# Reading a minibinder interface, swap by swap

A threonine, with its methyl group and hydroxyl side by side, sat in the middle of a largely helical site on the target, an anti-sigma factor antagonist from Umezawaea. A 63-residue minibinder was varied against this site. All structures and binding effects were computed rather than measured, and they may be mistaken.

Target sequence: MSEGSATPNTAVITTEYRGDVPVVHCSGEVDMLSAAELGEEFDRLLESGPPAVVIDLGEVAFFGSSGISALVDAQKGADGHGIRLAVVTKGRPVLRPLESTLVDRVLTLCATVDEALEATARPDDAVSR

Starting binder: SHLTTEELIAARARKIPELQRRVAADPGDEELVAELRLLQEVHARVRRGARESRRRAARGANN

Predicted complex (target, then binder):
């Protein structure tokens, strides 16, 4: 009974690692509480000093002002730590509010996690000799 | 290459009255009304976050 009626009212946030890069997967509806949880997880990850962090919003169904503010804060935190941040989004629930608020202009936006991992990898002198 | 945080704050502040005029001209456009509300909320929250960060830095310098 309770399980049959329980669609997620809040986002589910999980973190996996691709090499040394944490990828934070967020799905469902990002409200004030889950935006705070996302921010806390991101702050924790920044303190561990990874080369980059990816926030995957590809499965987010709703993304309001709290979520956008969390991404603004995340970008500021990443900049302050010298850590690259990329955000994965495919659909309108996240893209439209980012574009409407001009927050897309401060973020590195990618369509896939693989693209985000490439975008945050520093192109350096790893060119074949 | 991209705008700074301060430049984006100013850009949002300029965009708000433009959207307000468009909403006034077409108040039945629900998507436009929602866009204005969201922009106003984000602008206010970003400014509150900036003020809070400055207060924390000042507290850290204060014995």
């Amino acid at each position: 009974m309770s399980e049959g009626s329980a669609t997620p009212n809040t986002a589910v946030i999980t973190t996996e690692y691709r090499g040394d890069v944490p990828v934070v997967h967020c799905s469902g509806e990002v409200d004030m509480l889950s935006a705070a949880e996302l921010g806390e997880e991101f702050d924790r990850l920044l303190e561990s000093g990874p080369p980059a962090v990816v926030i995957d919003l590809g499965e987010v169904a709703f993304f309001g002002s709290s979520g956008i503010s969390a991404l603004v804060d995340a970008q500021k935190g990443a900049d302050g730590h010298g850590i690259r941040l990329a955000v994965v989004t495919k659909g309108r629930p996240v893209l439209r509010p980012l574009e409407s608020t001009l927050v897309d202009r401060v973020l590195t936006l990618c369509a896939t996690v693989d693209e985000a991992l490439e975008a945050t990898a520093r192109p350096d002198d790893a060119v074949s000799r | 290459s991209h705008l700074t945080t301060e430049e984006l704050i100013a850009a949002r502040a300029r965009k708000i009255p433009e959207l307000q005029r468009r909403v006034a001209a077409d108040p039945g456009d629900e998507e436009l009304v929602a866009e204005l509300r969201l922009l106003q909320e984000v602008h206010a929250r970003v400014r509150r976050g900036a003020r809070e960060s400055r207060r924390r830095a000042a507290r850290g310098a204060n014995n």

The binder's first helix reached target residues Ser100, Thr101, Arg105 and Val106. Its second lay across Thr101 and the stretch from Gly64 to Ser69. Throughout, residues numbered 64 or higher are the target's, and the rest are the binder's. Each variant was made from the best design so far, called the parent sequence, and swaps were kept only when they improved on it.

## The second helix and its surroundings

The E35M, L39F, E41F variant showed far poorer predicted binding. In the parent sequence, these second-helix positions met target Ser100, Thr101 and Ser65, respectively. The swaps removed two charges and added two rings, but no reliable binding geometry emerged to show which change mattered.

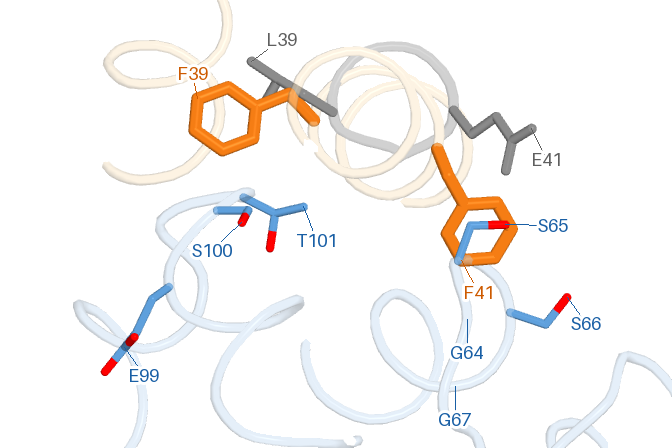
E41F and L39F overlaid on the earlier pose near target Ser65 and Thr101, with old side chains gray, new ones orange and target residues blue. Dashes in these pictures mark polar contacts in a single prediction; only those that persist from model to model count as bonds in the text.

Compared with the parent sequence, the binder carrying E41K showed essentially no change in predicted affinity. Glu41 had hydrogen-bonded to target Ser65, whereas lysine only grazed it, suggesting that this bond contributed little.

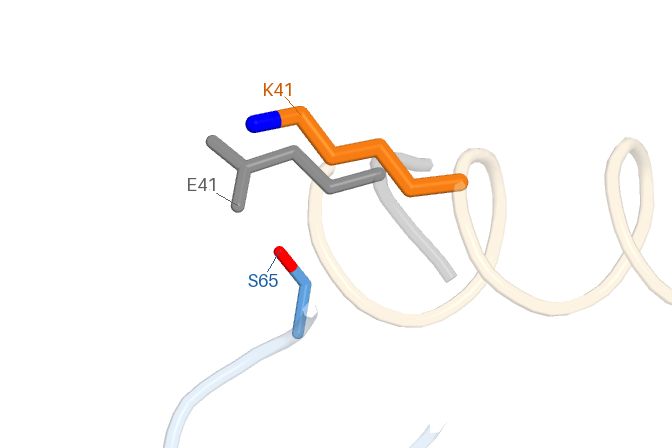
E41K beside target Ser65.

Our model suggested that K15E, E41V and R45K together greatly hindered recognition. The original side chains had hydrogen-bonded to the target's Ser100 backbone, Ser65 and Ser69, respectively. The variant could not be placed reliably, perhaps because it disturbed polar links on both helices at once.

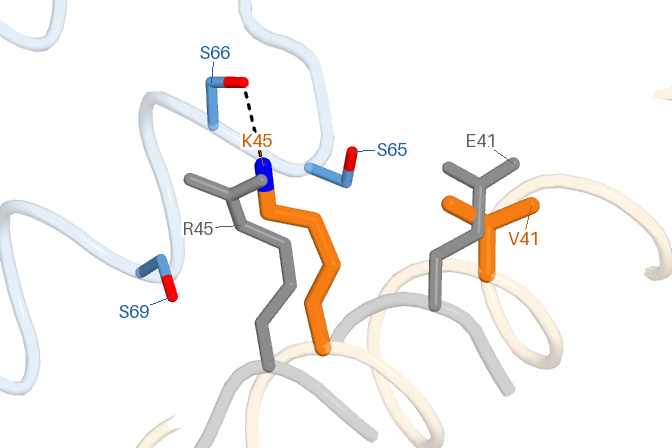
R45K and E41V near target Ser65 and Ser69.

After L8Y, L38F and L39Q, the binder was predicted to hold on more loosely than the parent sequence. Leu8, on the first helix, had rested against target Arg105 and Val106, while Leu38 and Leu39 shared Thr101. Rigid rings may have fitted less well than leucines, but the new arrangement was uncertain.

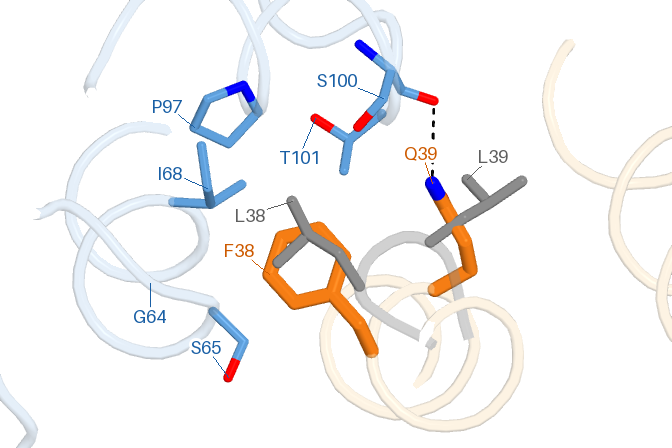
L38F and L39Q near target Ser65, Pro97 and Thr101.

Set against the parent sequence, the H2N, L8V, L38K variant bound far more weakly in the model. His2, in the N-terminal loop, had only brushed target Arg105, but Leu38 had nestled among Gly64, Ser65, Pro97 and Thr101. Burying a charge there is a plausible cost, as is shortening Leu8, though no dependable structure supported either explanation.

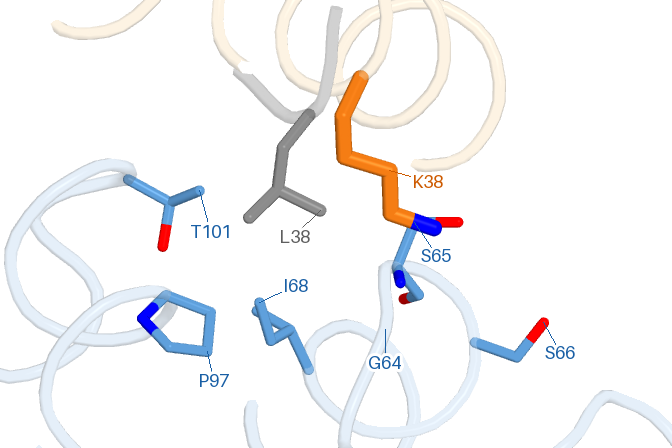
L38K overlaid on the earlier pose near target Gly64, Pro97 and Thr101.

The E35Y swap seemed to hurt predicted binding badly. Glu35 had lain against target Ser100, and tyrosine left the binder without a convincing placement. This position may need its negative charge or lack room for a ring.

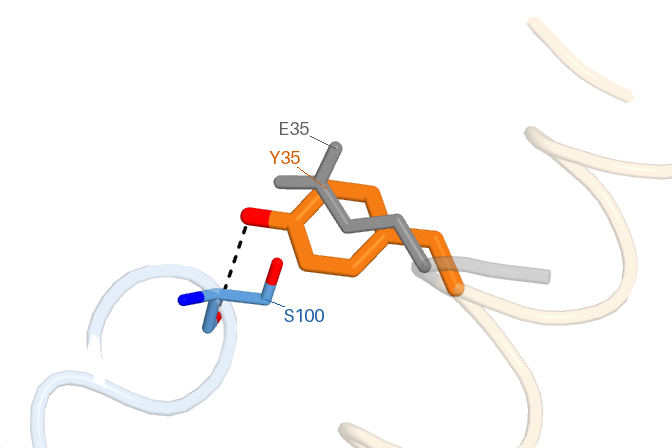
E35Y beside target Ser100.

The L38E, L39Q, V42L variant showed much poorer computed binding. All three original residues had touched target Thr101, with Val42 also meeting Ile68. The new contacts were unresolved, but making this hydrophobic cluster more polar probably raised the cost of shedding water.

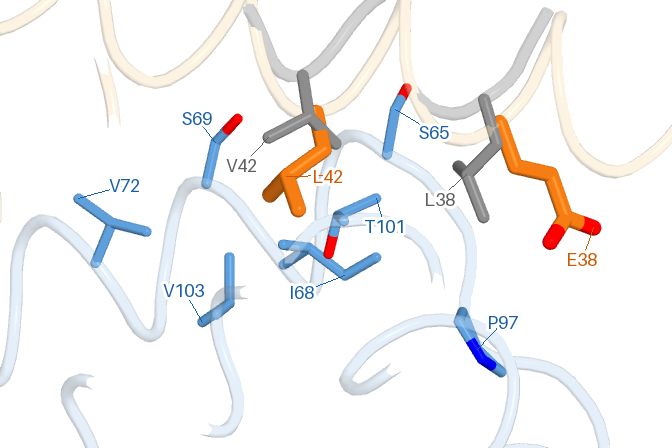
L38E and V42L overlaid on the earlier pose near target Ile68, Pro97 and Thr101.

## Along both helices

Relative to the parent sequence, the binder carrying A11M showed about the same predicted affinity. Ala11, on the first helix, had scarcely reached target Leu102. The longer methionine settled against it, showing that an added hydrophobic contact need not bring a gain.

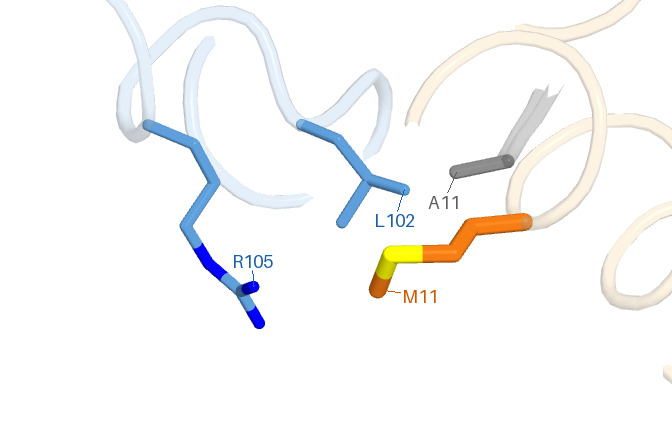
A11M near target Leu102 and Arg105.

Our model suggested that R45H greatly enhanced recognition. Arg45, on the second helix, had hydrogen-bonded to target Ser69. Histidine stayed against that serine but bonded to Asp73 instead. Its compact ring may have presented a donor to the carboxylate with less flexibility to lose. R45H entered the parent sequence.

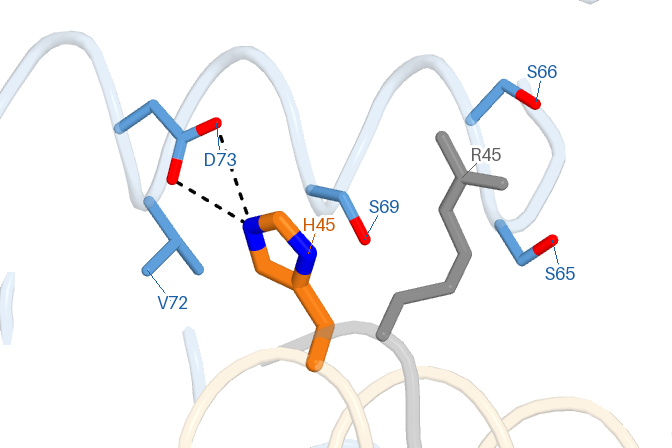
R45H near target Ser69 and Asp73.

After A11G, L39M and V42K, the binder was expected to hold on far more loosely than the new parent sequence. No trustworthy placement emerged. Lysine may have put a charge where Val42 had covered target Ile68 and Thr101, and glycine may also have destabilized the first helix.

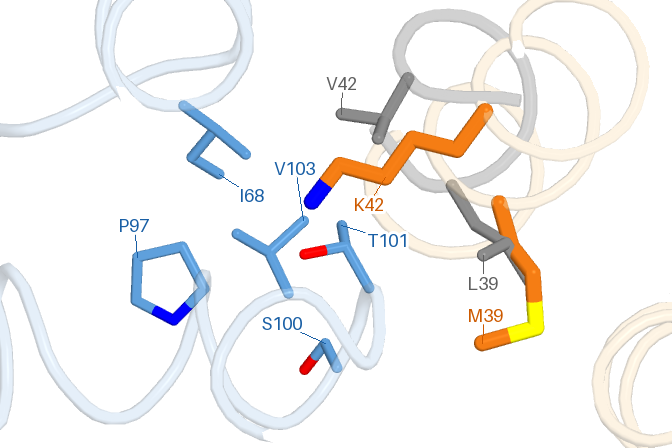
V42K and L39M overlaid on the earlier pose near target Ile68 and Thr101.

Against the parent sequence, the A11V, V42R, G49D variant bound much more weakly in the model. Its contacts could not be established. Position 42 again carried a long, charged side chain, a likely burden, although the swaps beside target Leu102 and Lys76 could have contributed.

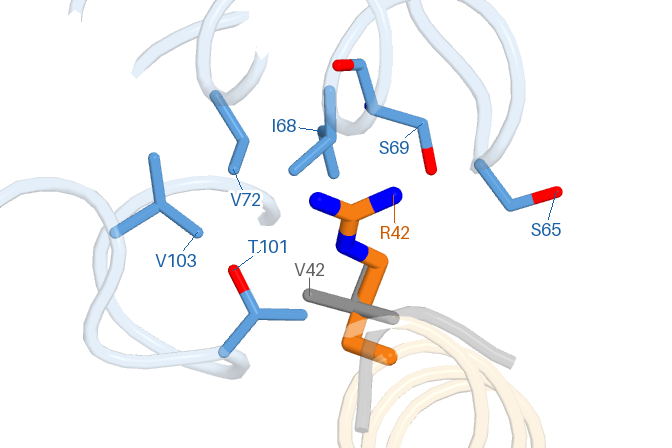
V42R overlaid on the earlier pose near target Ile68, Thr101 and Val103.

The combination of R12Y, K15Q and L39Q seemed to do nothing overall to predicted binding. Tyr12 kept arginine's hydrogen bond to the target's Thr101 backbone. Position 15 lost its bond to the Ser100 backbone while Gln39 gained one, and binder Leu3 formed a backbone bond with Arg105. These gains may have offset the packing lost by Leu8, Leu38 and Val42.

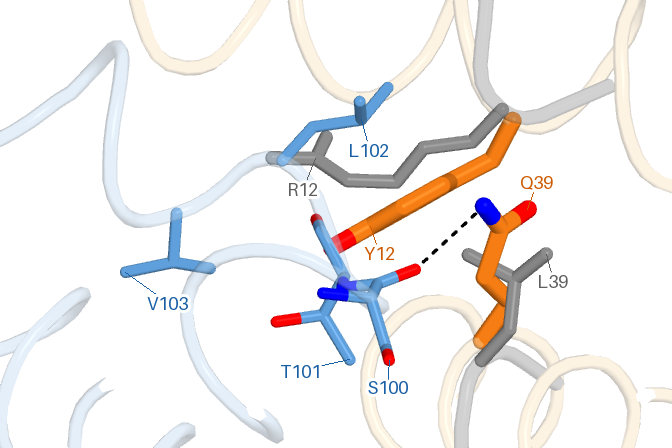
R12Y and L39Q near target Ser100 and Thr101.

## The rim and the central patch

The H2K variant showed essentially unchanged predicted binding. His2 had no lasting contact in the parent sequence, while lysine lay against target Val106. That peripheral contact alone apparently offered little.

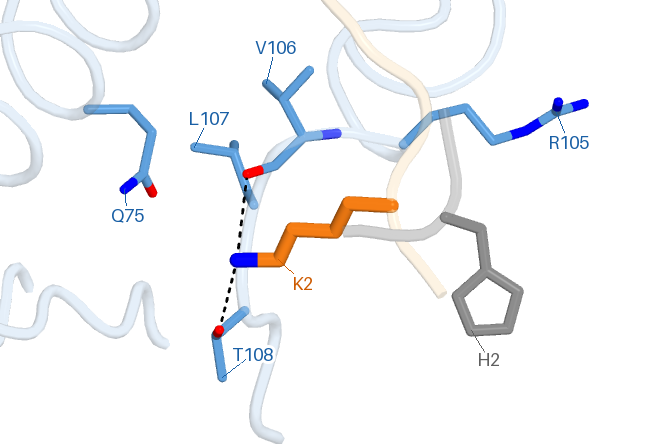
H2K near target Arg105, Val106 and Leu107.

Compared with the parent sequence, the binder carrying R12L, E35L and H45F showed a large loss of predicted affinity. These nonpolar side chains could not keep the hydrogen bonds to target Thr101 and Asp73. The binder shifted, bringing Phe45 against Gln75 and Lys76 and taking Leu38 away from Ser65, Pro97 and Thr101.

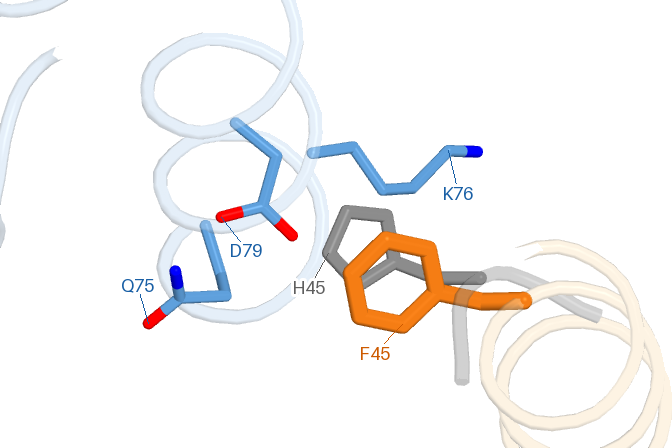
H45F near target Gln75 and Lys76, with the old binder overlaid on the new pose.

Our model suggested that L8A, V42W and G49Y severely hindered recognition. Alanine shortened a side chain that had reached target Arg105, and tryptophan may have crowded Ile68 and Thr101. With the geometry uncertain, neither could be separated from the new tyrosine, at a position formerly near Lys76.

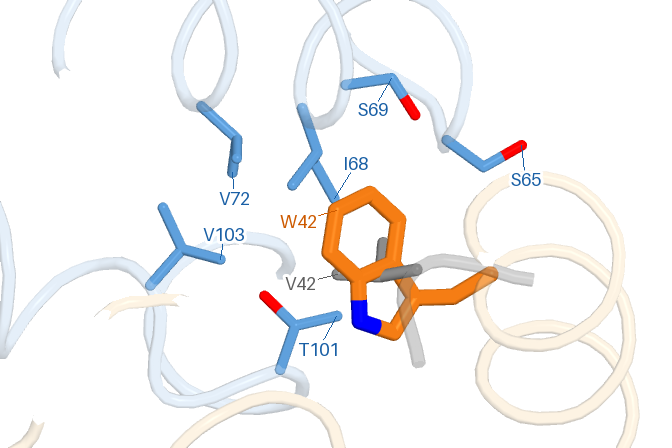
V42W near target Ile68, Val72 and Thr101.

After A11E, E41F and V42H, the binder was predicted to hold on much more loosely than the parent sequence. Glu11 and Phe41 only skimmed the target. His42 pressed against Ser65, Ile68, Ser69 and Thr101, while binder His45 lost its Ser69 contact and Asp73 bond. The larger residue at 42 may have dislodged its neighbor one helical turn away.

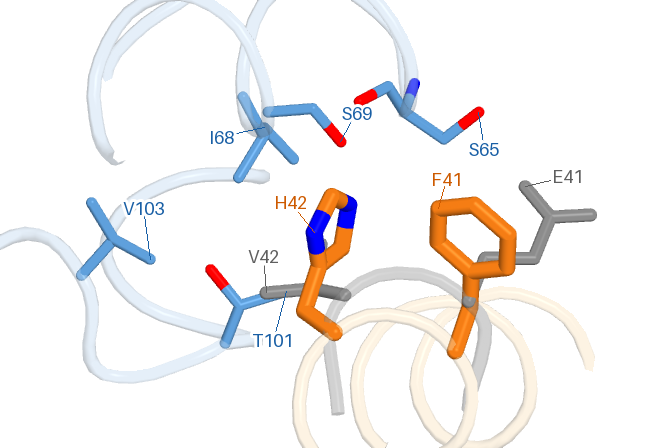
V42H and E41F near target Ser65, Ile68 and Ser69.

Set against the parent sequence, the R12E, E35R, L39A variant bound far more weakly in the model. Glu12 still touched target Thr101, but a carboxylate cannot replace arginine as a hydrogen-bond donor. Arg35 and Ala39 no longer held So100 and Thr101, so several losses probably added up.

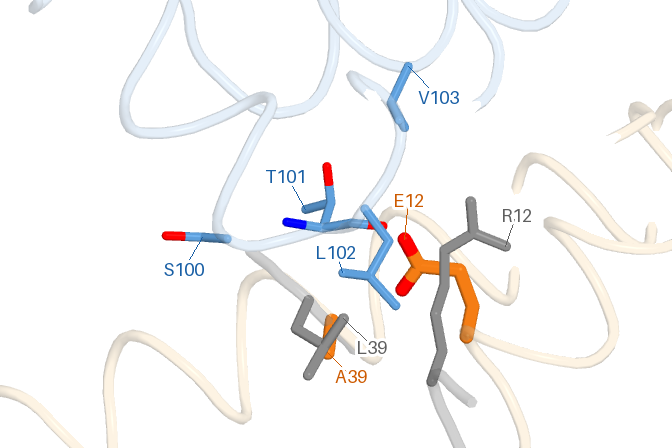
R12E and L39A near target Ser100 and Thr101.

## The polar flanks

The H45M swap seemed to hurt predicted binding. Methionine kept the contact with target Ser69 but lost both the packing and the hydrogen bond at Asp73. This supported the inference that histidine's value lay in engaging the aspartate.

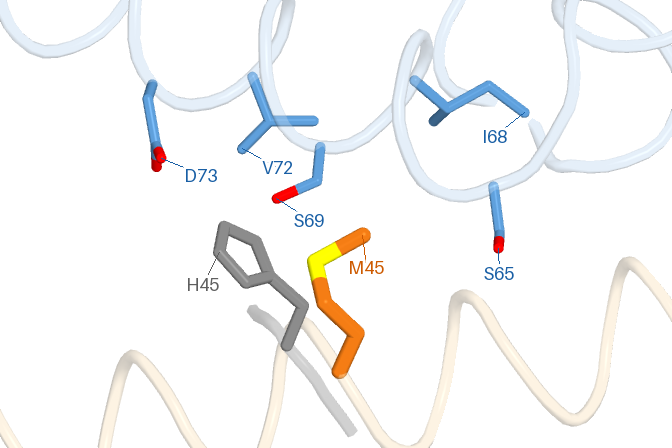
H45M near target Ser69 and Asp73.

The H2K, R12Q, G49Q variant showed far better predicted binding. Where Gly49 had hardly reached target Lys76, glutamine rested against it and hydrogen-bonded to Asp73. Gln12 preserved the bond to the Thr101 backbone. Lys2 met Val106 and Leu107, binder Leu3 paired its backbone with that of Arg105, and Leu8 traded Arg105 for Leu102. Because H2K alone had been neutral, Gln49 is an appealing explanation, but its effect was never isolated. All three swaps were kept.

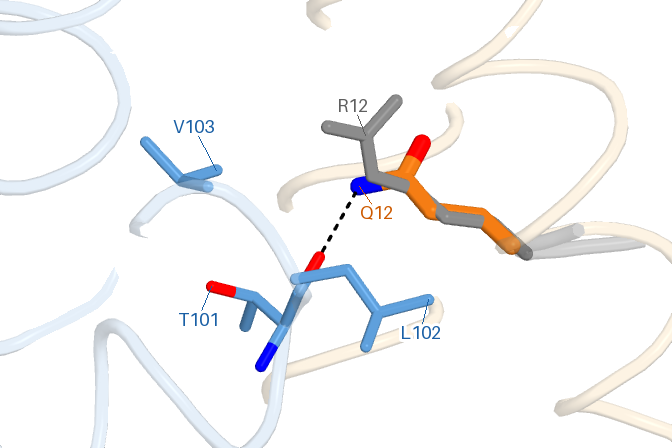
R12Q near target Thr101, Leu102 and Val103.

## The whole interface

The best design carried H2K, R12Q, R45H and G49Q. It had a confidently modelled interface and was predicted to bind far better than the starting binder.

Final binder: SKLTTEELIAAQARKIPELQRRVAADPGDEELVAELRLLQEVHAHVRRQARESRRRAARGANN

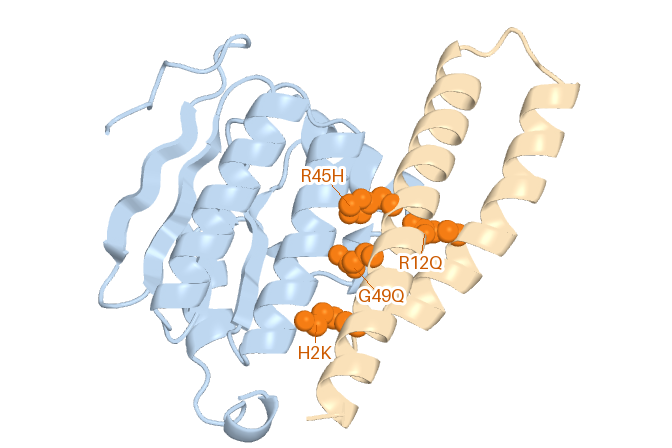
The final complex, with the target pale blue, the binder pale orange and the side chains changed from the start as orange spheres.

The predictions favored a compact hydrophobic center, with binder Leu38 and Val42 covering target Ile68, Pro97 and Thr101. Around it, they favored hydrogen-bonding side chains: most clearly histidine at 45 facing Asp73, probably glutamine at 49 beside it, and a donor at 12 for the Thr101 backbone. Leu8 and the N-terminal loop extended the interface toward Val106. Positions 2, 11 and 41 each tolerated a single swap, and 39 accepted glutamine in one combination.

The predictions argued against tyrosine in place of Glu35 and against nonpolar residues at 45. They also disfavored charge or extra bulk at 38 and 42, although that evidence came entirely from combined swaps.